# A minibinder against a YCII-related domain

Target, a YCII-related domain-containing protein: MPLFVVTCTDNEGTVEKRLATRPKHVERLQKLDDEGKLIVAGAMPKEFGNPQAGFYGSTIIVDFESREALDAWLQEEPFLIEGIYAHIDVKPFNKAFPKE

Starting minibinder, 94 residues: SVEEKEEELKRQIKEVIEEVSGDEEAKKYAEQLLELHDLLIENAKDKKAFEGYVAEIGALIVELKEKYPADHPVVQIVESVLYFKAAQLYPELV

A model of the two together, with the target as the first chain:
Amino acid sequence: MPLFVVTCTDNEGTVEKRLATRPKHVERLQKLDDEGKLIVAGAMPKEFGNPQAGFYGSTIIVDFESREALDAWLQEEPFLIEGIYAHIDVKPFNKAFPKE
Amino acid sequence: SVEEKEEELKRQIKEVIEEVSGDEEAKKYAEQLLELHDLLIENAKDKKAFEGYVAEIGALIVELKEKYPADHPVVQIVESVLYFKAAQLYPELV
């Protein structure tokens, strides 16, 4: 089962566009979660509890058949298309913990 | 309390509507915010609806910043409501 860690970096000044675009982004993540492919997803806030301070970006860990399939899915990401993400880093991932 | 802040923000929105009444476009944005503010209160326990209305305010501020400077009263009040409500979504922001 190939897992990938995907680390996305936000452009500066994009918090409001991020909030505006969020429903489309969440819908894509919800679909992966419904299919059992989403291990974890979350934003990396600059300050806990304060969205106005902004975000460094997002991190997700996902199950995809291949790197090619994941790259195709990422090209359709609303946060990338709208310029919220400045770049996306993908690495293979071995899940050792938690053991369940 | 959240309820006291909601009442305060509603008063501030109405004050902005009066302040910008000579600019019909700005007034329409402030009136739209008032409606969204009430919808957020009415739908506070319907997570999907709440998230949708927060996103609508996000779209509103993006449009406003294309037309008005950051210190414009309408921009400031939309921003205040947006971030007050976005903080309530905080653990689920992705």

The site combines a helical stretch of the target (V15 to L29), strand residues including G42 and A43, and a patch running from F48 through P51 to F55. The binder meets it with helices 3 and 4 and a C-terminal tail. All structures and binding effects described here come from prediction, not measurement. Each round modifies the current lead, initially the starting design, and substitutions always refer to the binder.

## Helix 4 and the tail

In the opening round, Y90→L/L93→F is predicted to be binding-neutral. Tail residue 90 keeps target G49 but exchanges P45 and F48 for P51. The ring of F93 retains the leucine's contact with target R22 and adds L19, P51 and F55. The changes may offset each other, and the pair is not adopted.

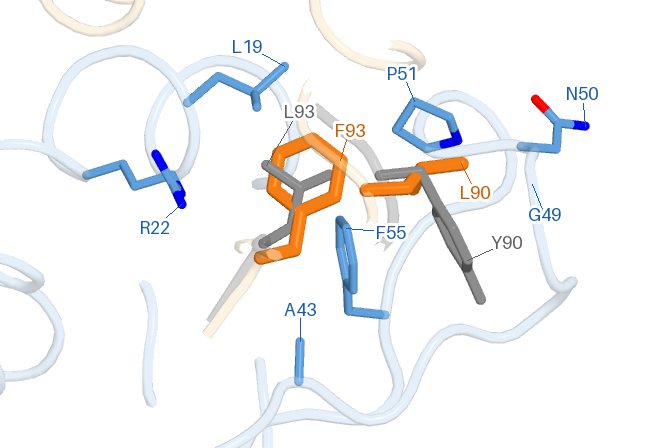
Y90→L/L93→F near target R22, G49, P51 and F55, with old side chains in gray, new ones in orange and target residues in blue. Only one of the repeated predictions is pictured each time, with dashes for its possible hydrogen bonds; the discussion ignores those that don't recur across predictions.

With Y83→R, predicted binding comes out far weaker than for the current lead. From helix 4, the tyrosine lies against target V15, E16, L19, P51 and Q52 and hydrogen-bonds to E16. The arginine variant has no reliable docking arrangement. A positive charge near E16 apparently cannot replace a broad aromatic ring.

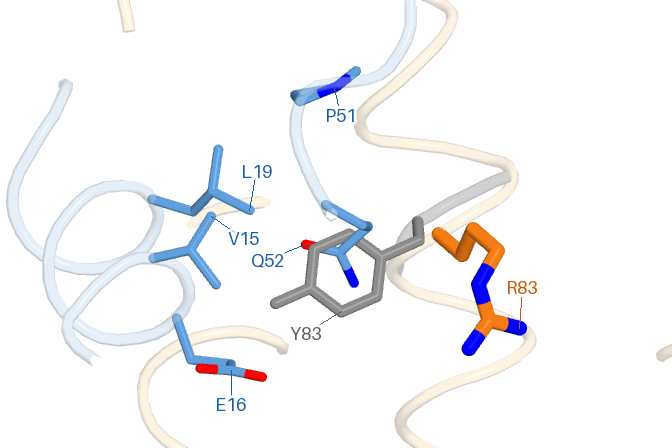
Y83→R beside target V15, E16, L19, P51 and Q52.

Judged against the current lead, L89→K/V94→L confers essentially no change in modelled binding. L89, on helix 4, only grazes target R22, and lysine finds no stable partner. The terminal residue gives up packing on target L29 and G42, while the backbones of residues 93 and 94 hydrogen-bond to R22. Binder Y83 and A86 lose target L19. This exchange of contacts is not kept.

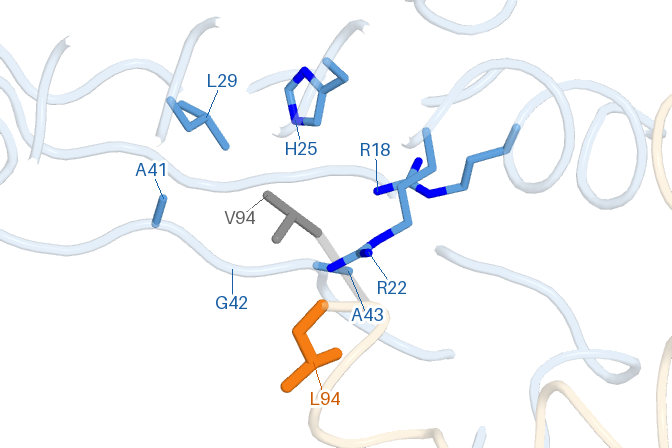
V94→L near target R22, H25, L29 and G42.

The computed binding call for E79→D is a large loss. Either acid at this helix 4 position sits near the like charge of target E16. With aspartate, binder L93 gains a backbone hydrogen bond to target R22, but Y83 stops packing on target E16 and L19. The shorter side chain, also less favorable in a helix, may unsettle the neighboring tyrosine.

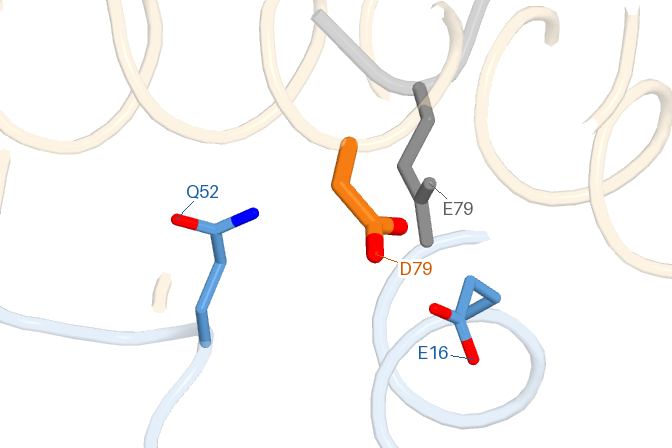
E79→D beside target E16 and Q52.

## The tail beside the target's strands

With L93→D, the binder is predicted to grip the target better. Leucine rests on target R22, whereas aspartate packs on F55 and forms a backbone-to-backbone hydrogen bond with A43. Binder L89 now packs on R22, and V94 leaves target G42 and gains a backbone hydrogen bond to H25. The aspartate makes no salt bridge, so the benefit probably comes from a reseated tail that puts its main chain to use. This variant becomes the current lead.

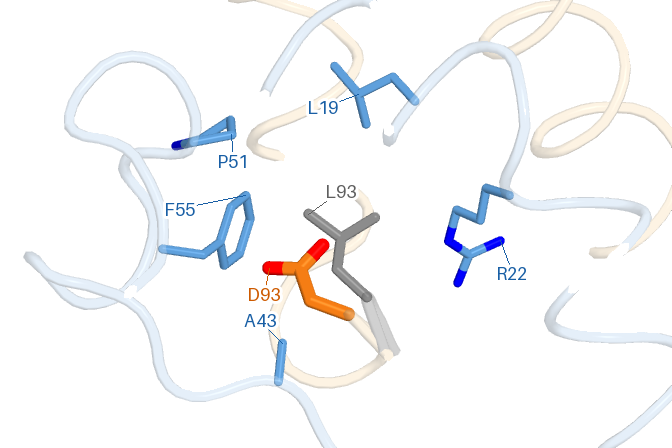
L93→D near target R22, A43 and F55.

The binder with D93→V/V94→T should bind less avidly than the current lead. Valine at 93 returns to target R22 and gives up A43 and F55, while binder L89 loses R22. V94 packs on target H25 and L29 and has backbone hydrogen bonds to H25 and S58, but threonine merely brushes G42 and A43. The tail's arrangement appears undone, though neither substitution can be blamed alone.

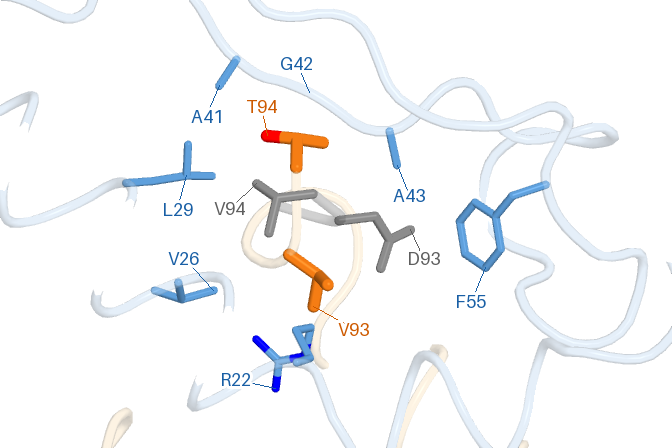
D93→V/V94→T near target R22, L29, G42, A43 and F55.

## The surface around target P51

A86→W/Y90→R is a large predicted loss for binding. On helix 4, tryptophan keeps the alanine's contacts with target L19 and P51 and adds F55, while arginine abandons the tyrosine's hold on F48 and G49. Binder V54 gains target L19, but Y83, A87 and L89 lose target V15, P51 and R22, respectively. Added bulk at 86, the missing ring at 90, or both could be responsible.

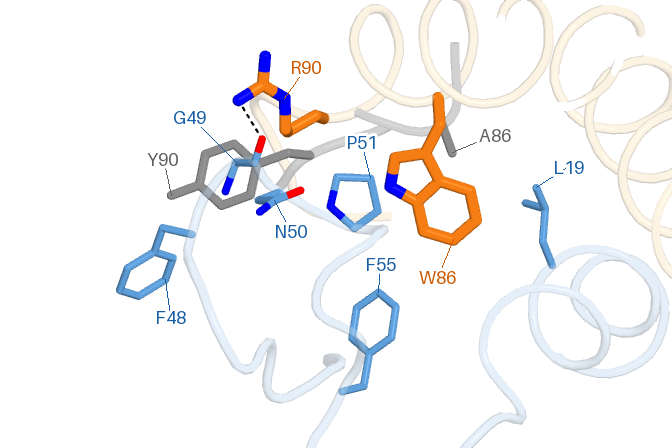
A86→W/Y90→R near target L19, F48, G49, P51 and F55.

With A87→L, computed binding comes out much weaker than for the current lead. The alanine's methyl group rests on target P51, and the leucine variant cannot be placed on the target with confidence. Helix 4 probably approaches the proline too closely to admit a larger side chain.

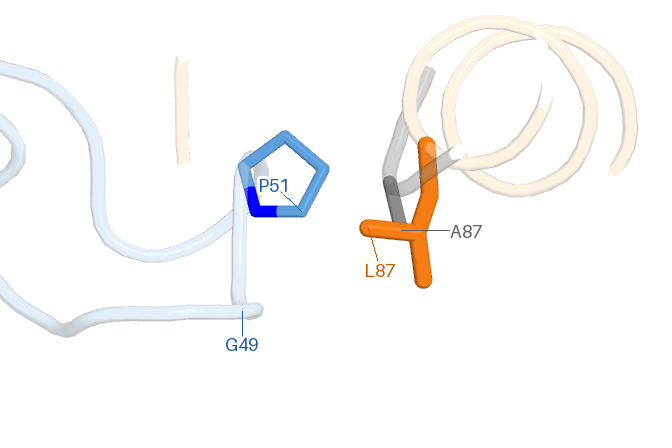
A87→L beside target G49 and P51.

## The neighborhood of target E16

Judged against the current lead, K65→N confers greatly diminished binding in the prediction. The helix 3 lysine forms a salt bridge with target E16. Asparagine, shorter and uncharged, makes no lasting contact, and binder L89 also loses target R22. Polarity alone seems insufficient here.

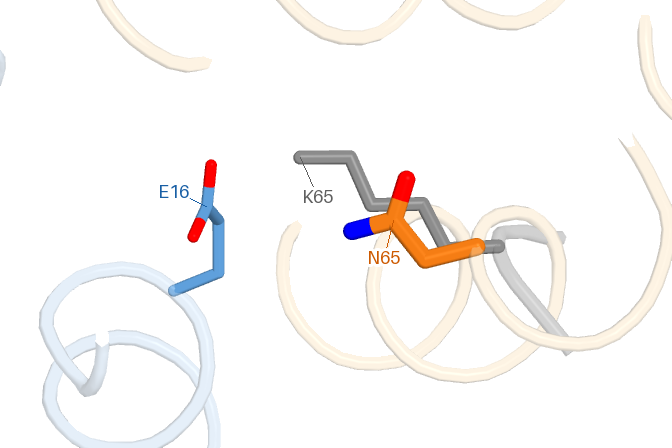
K65→N beside target E16.

The modelled binding call for Y83→L is a large loss. Tyrosine covers target V15, E16, P51 and Q52, whereas leucine leaves the complex without a dependable geometry. Leucine preserves hydrophobic character but has neither the flat ring nor the hydroxyl, suggesting that shape and hydrogen bonding matter at this position.

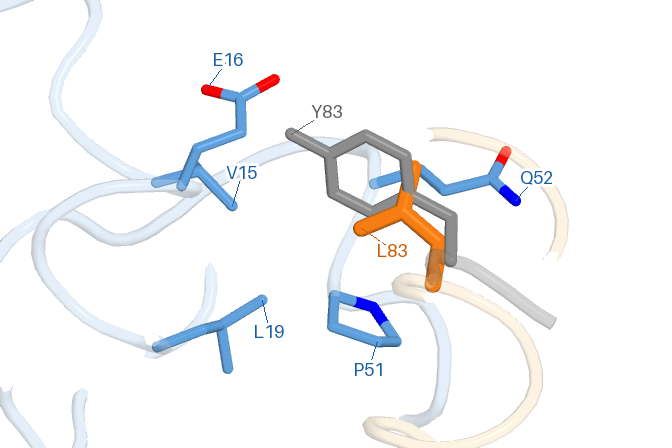
Y83→L among target V15, E16, L19, P51 and Q52.

With E79→H/Y83→Q, the binder is expected to grip the target far worse. Histidine removes the like-charge pairing with target E16 but only skims E16 and Q52. Glutamine retains just Q52 from the tyrosine's contacts, and binder A87 loses target P51. Losing Y83 could account for the result, given the other replacements there, so the histidine's own effect is unresolved.

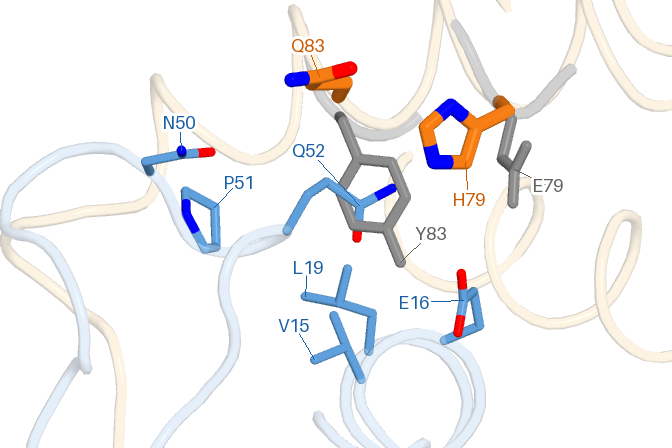
E79→H/Y83→Q near target V15, E16, P51 and Q52.

The binder with K65→I should bind much less avidly than the current lead. The salt bridge to target E16 disappears, and isoleucine finds nothing steady to pack against. As with asparagine, the missing long, positively charged side chain is the likely cause.

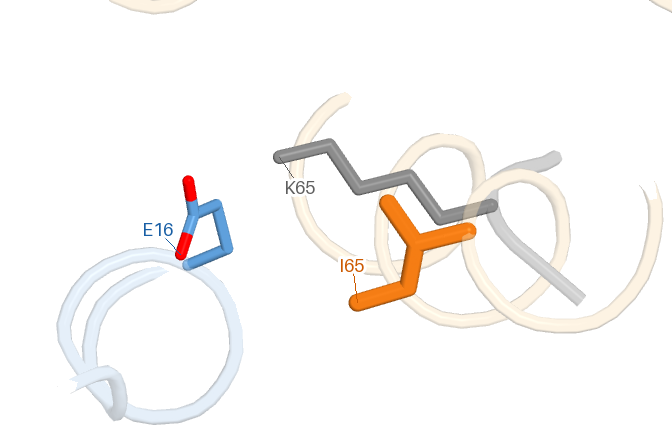
K65→I beside target E16.

G58→H is a large loss for computed binding. This helix 3 glycine lightly touches target E16 and A20, and the histidine variant has no trustworthy bound position. Where helices pass closely, glycine can be valuable simply for leaving room, and an imidazole ring probably does not fit.

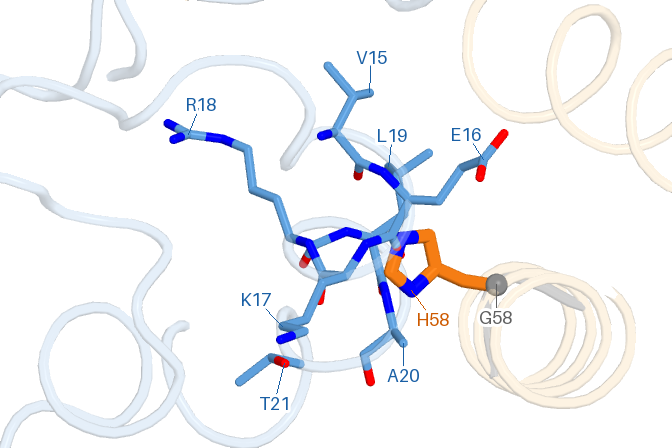
G58→H, laid onto the earlier design's pose, near target E16, K17, L19 and A20.

## The tail and the helices behind it

With D38→N/D93→L, predicted binding comes out weaker than for the current lead. Residue 38, on helix 2, has no persistent target contact in either form. Leucine at 93 packs on target R22, P51 and F55 but forfeits the backbone bond to A43. Binder L89 loses target R22, and V94 trades its hydrogen bond to target H25 for packing on G42. This largely reverses the rearrangement seen with L93→D, pointing to residue 93, although D38→N is not tested alone.

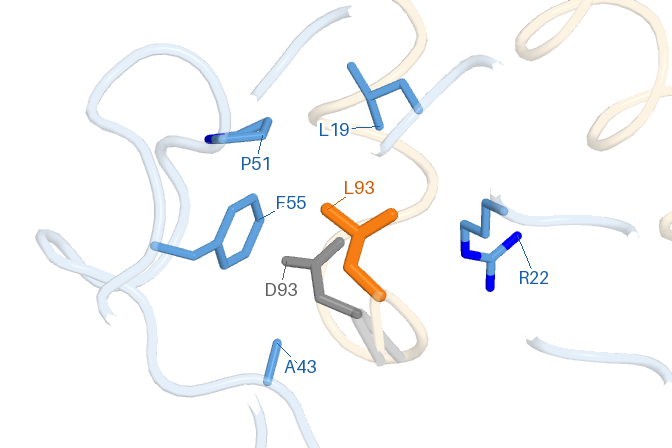
D93→L near target R22, A43, P51 and F55.

Judged against the current lead, K65→L confers sharply diminished modelled binding. Leucine makes no stable contact in place of the salt bridge to target E16, and binder V94 stops packing on target H25. Because leucine suits helices well, the shared predicted cost of asparagine, isoleucine and leucine more plausibly reflects lost charge than a weakened helix.

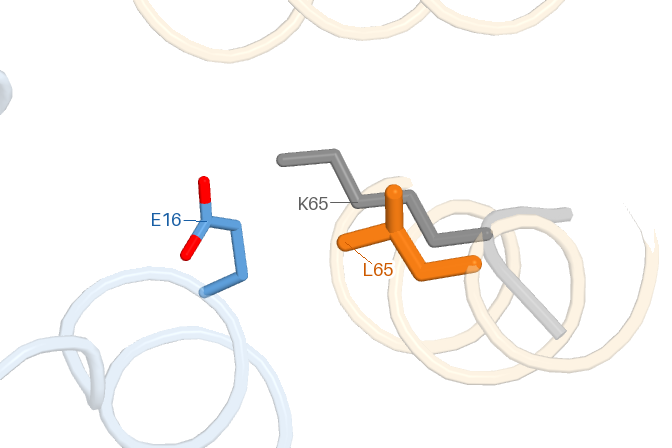
K65→L beside target E16.

The predicted binding call for L82→W/V94→N is a large loss. In the current lead, L82 on helix 4 packs on target L19, and V94 lies against target H25 and L29. The variant yields no convincing bound arrangement. Tryptophan may crowd the helix contact, and asparagine may suit the terminal site poorly, but their effects cannot be separated.

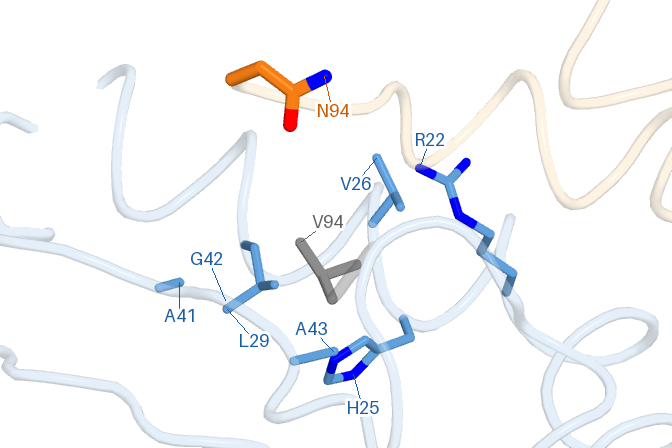
V94→N, laid onto the earlier design's pose, near target R22, H25 and L29.

With E51→D/E92→D, the binder is predicted to grip the target better. On helix 3, D51 keeps the salt bridge to target R22 but loses the glutamate's packing there. In the tail, residue 92 retains its backbone hydrogen bond to R22. Binder K65 gains packing on target E16, while K47 comes near the like charge of R22. These mixed changes do not clearly explain the gain or assign it to either substitution. Both are carried forward.

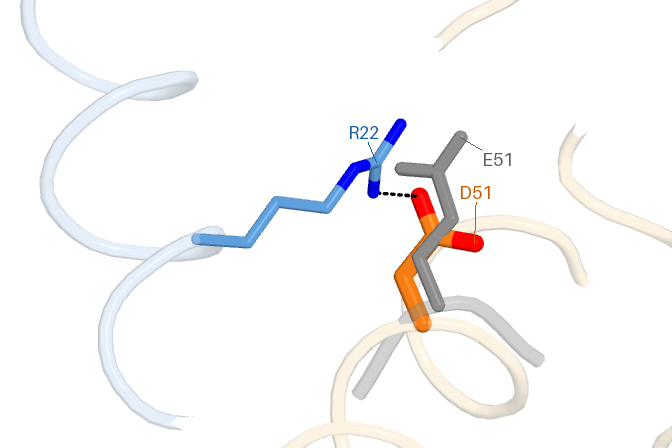
E51→D beside target R22.

## The assembled interface

The best design overall carries E51→D/E92→D/L93→D. Its predicted binding is far better than that of the starting design, and its interface is modelled with confidence.

Final minibinder: SVEEKEEELKRQIKEVIEEVSGDEEAKKYAEQLLELHDLLIENAKDKKAFDGYVAEIGALIVELKEKYPADHPVVQIVESVLYFKAAQLYPDDV

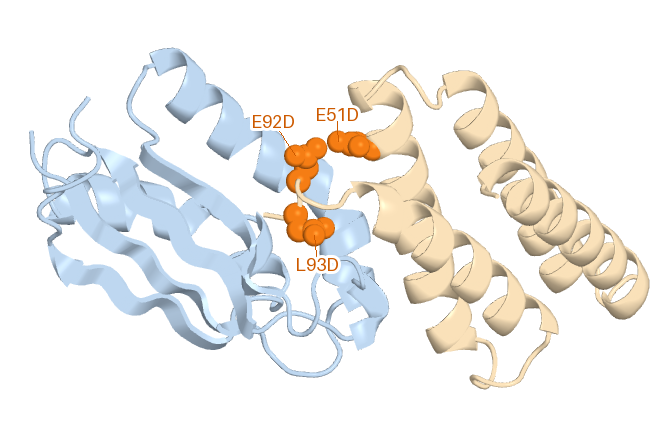
The final complex, with the target in pale blue, the binder in pale orange and side chains that differ from the start as orange spheres.

The predictions favor a binder that pairs with two target charges, using lysine at 65 for E16 and an acid at 51 for R22. They favor tyrosine at 83, spanning target V15, E16, P51 and Q52, and glutamate over aspartate at nearby 79. Glycine at 58 and alanine at 87 appear to allow close approach. Binder L82 and A86 cover target L19, and Y90 covers F48 and G49, though these positions are tested only in pairs.

In the tail, the predictions favor aspartate at 93 over leucine and probably valine, with backbone hydrogen bonds from binder residues 92, 93 and 94 to target R22, A43 and H25, respectively. They argue against an uncharged residue at 65, the loss of Y83, and added bulk where the helices lie close to the target.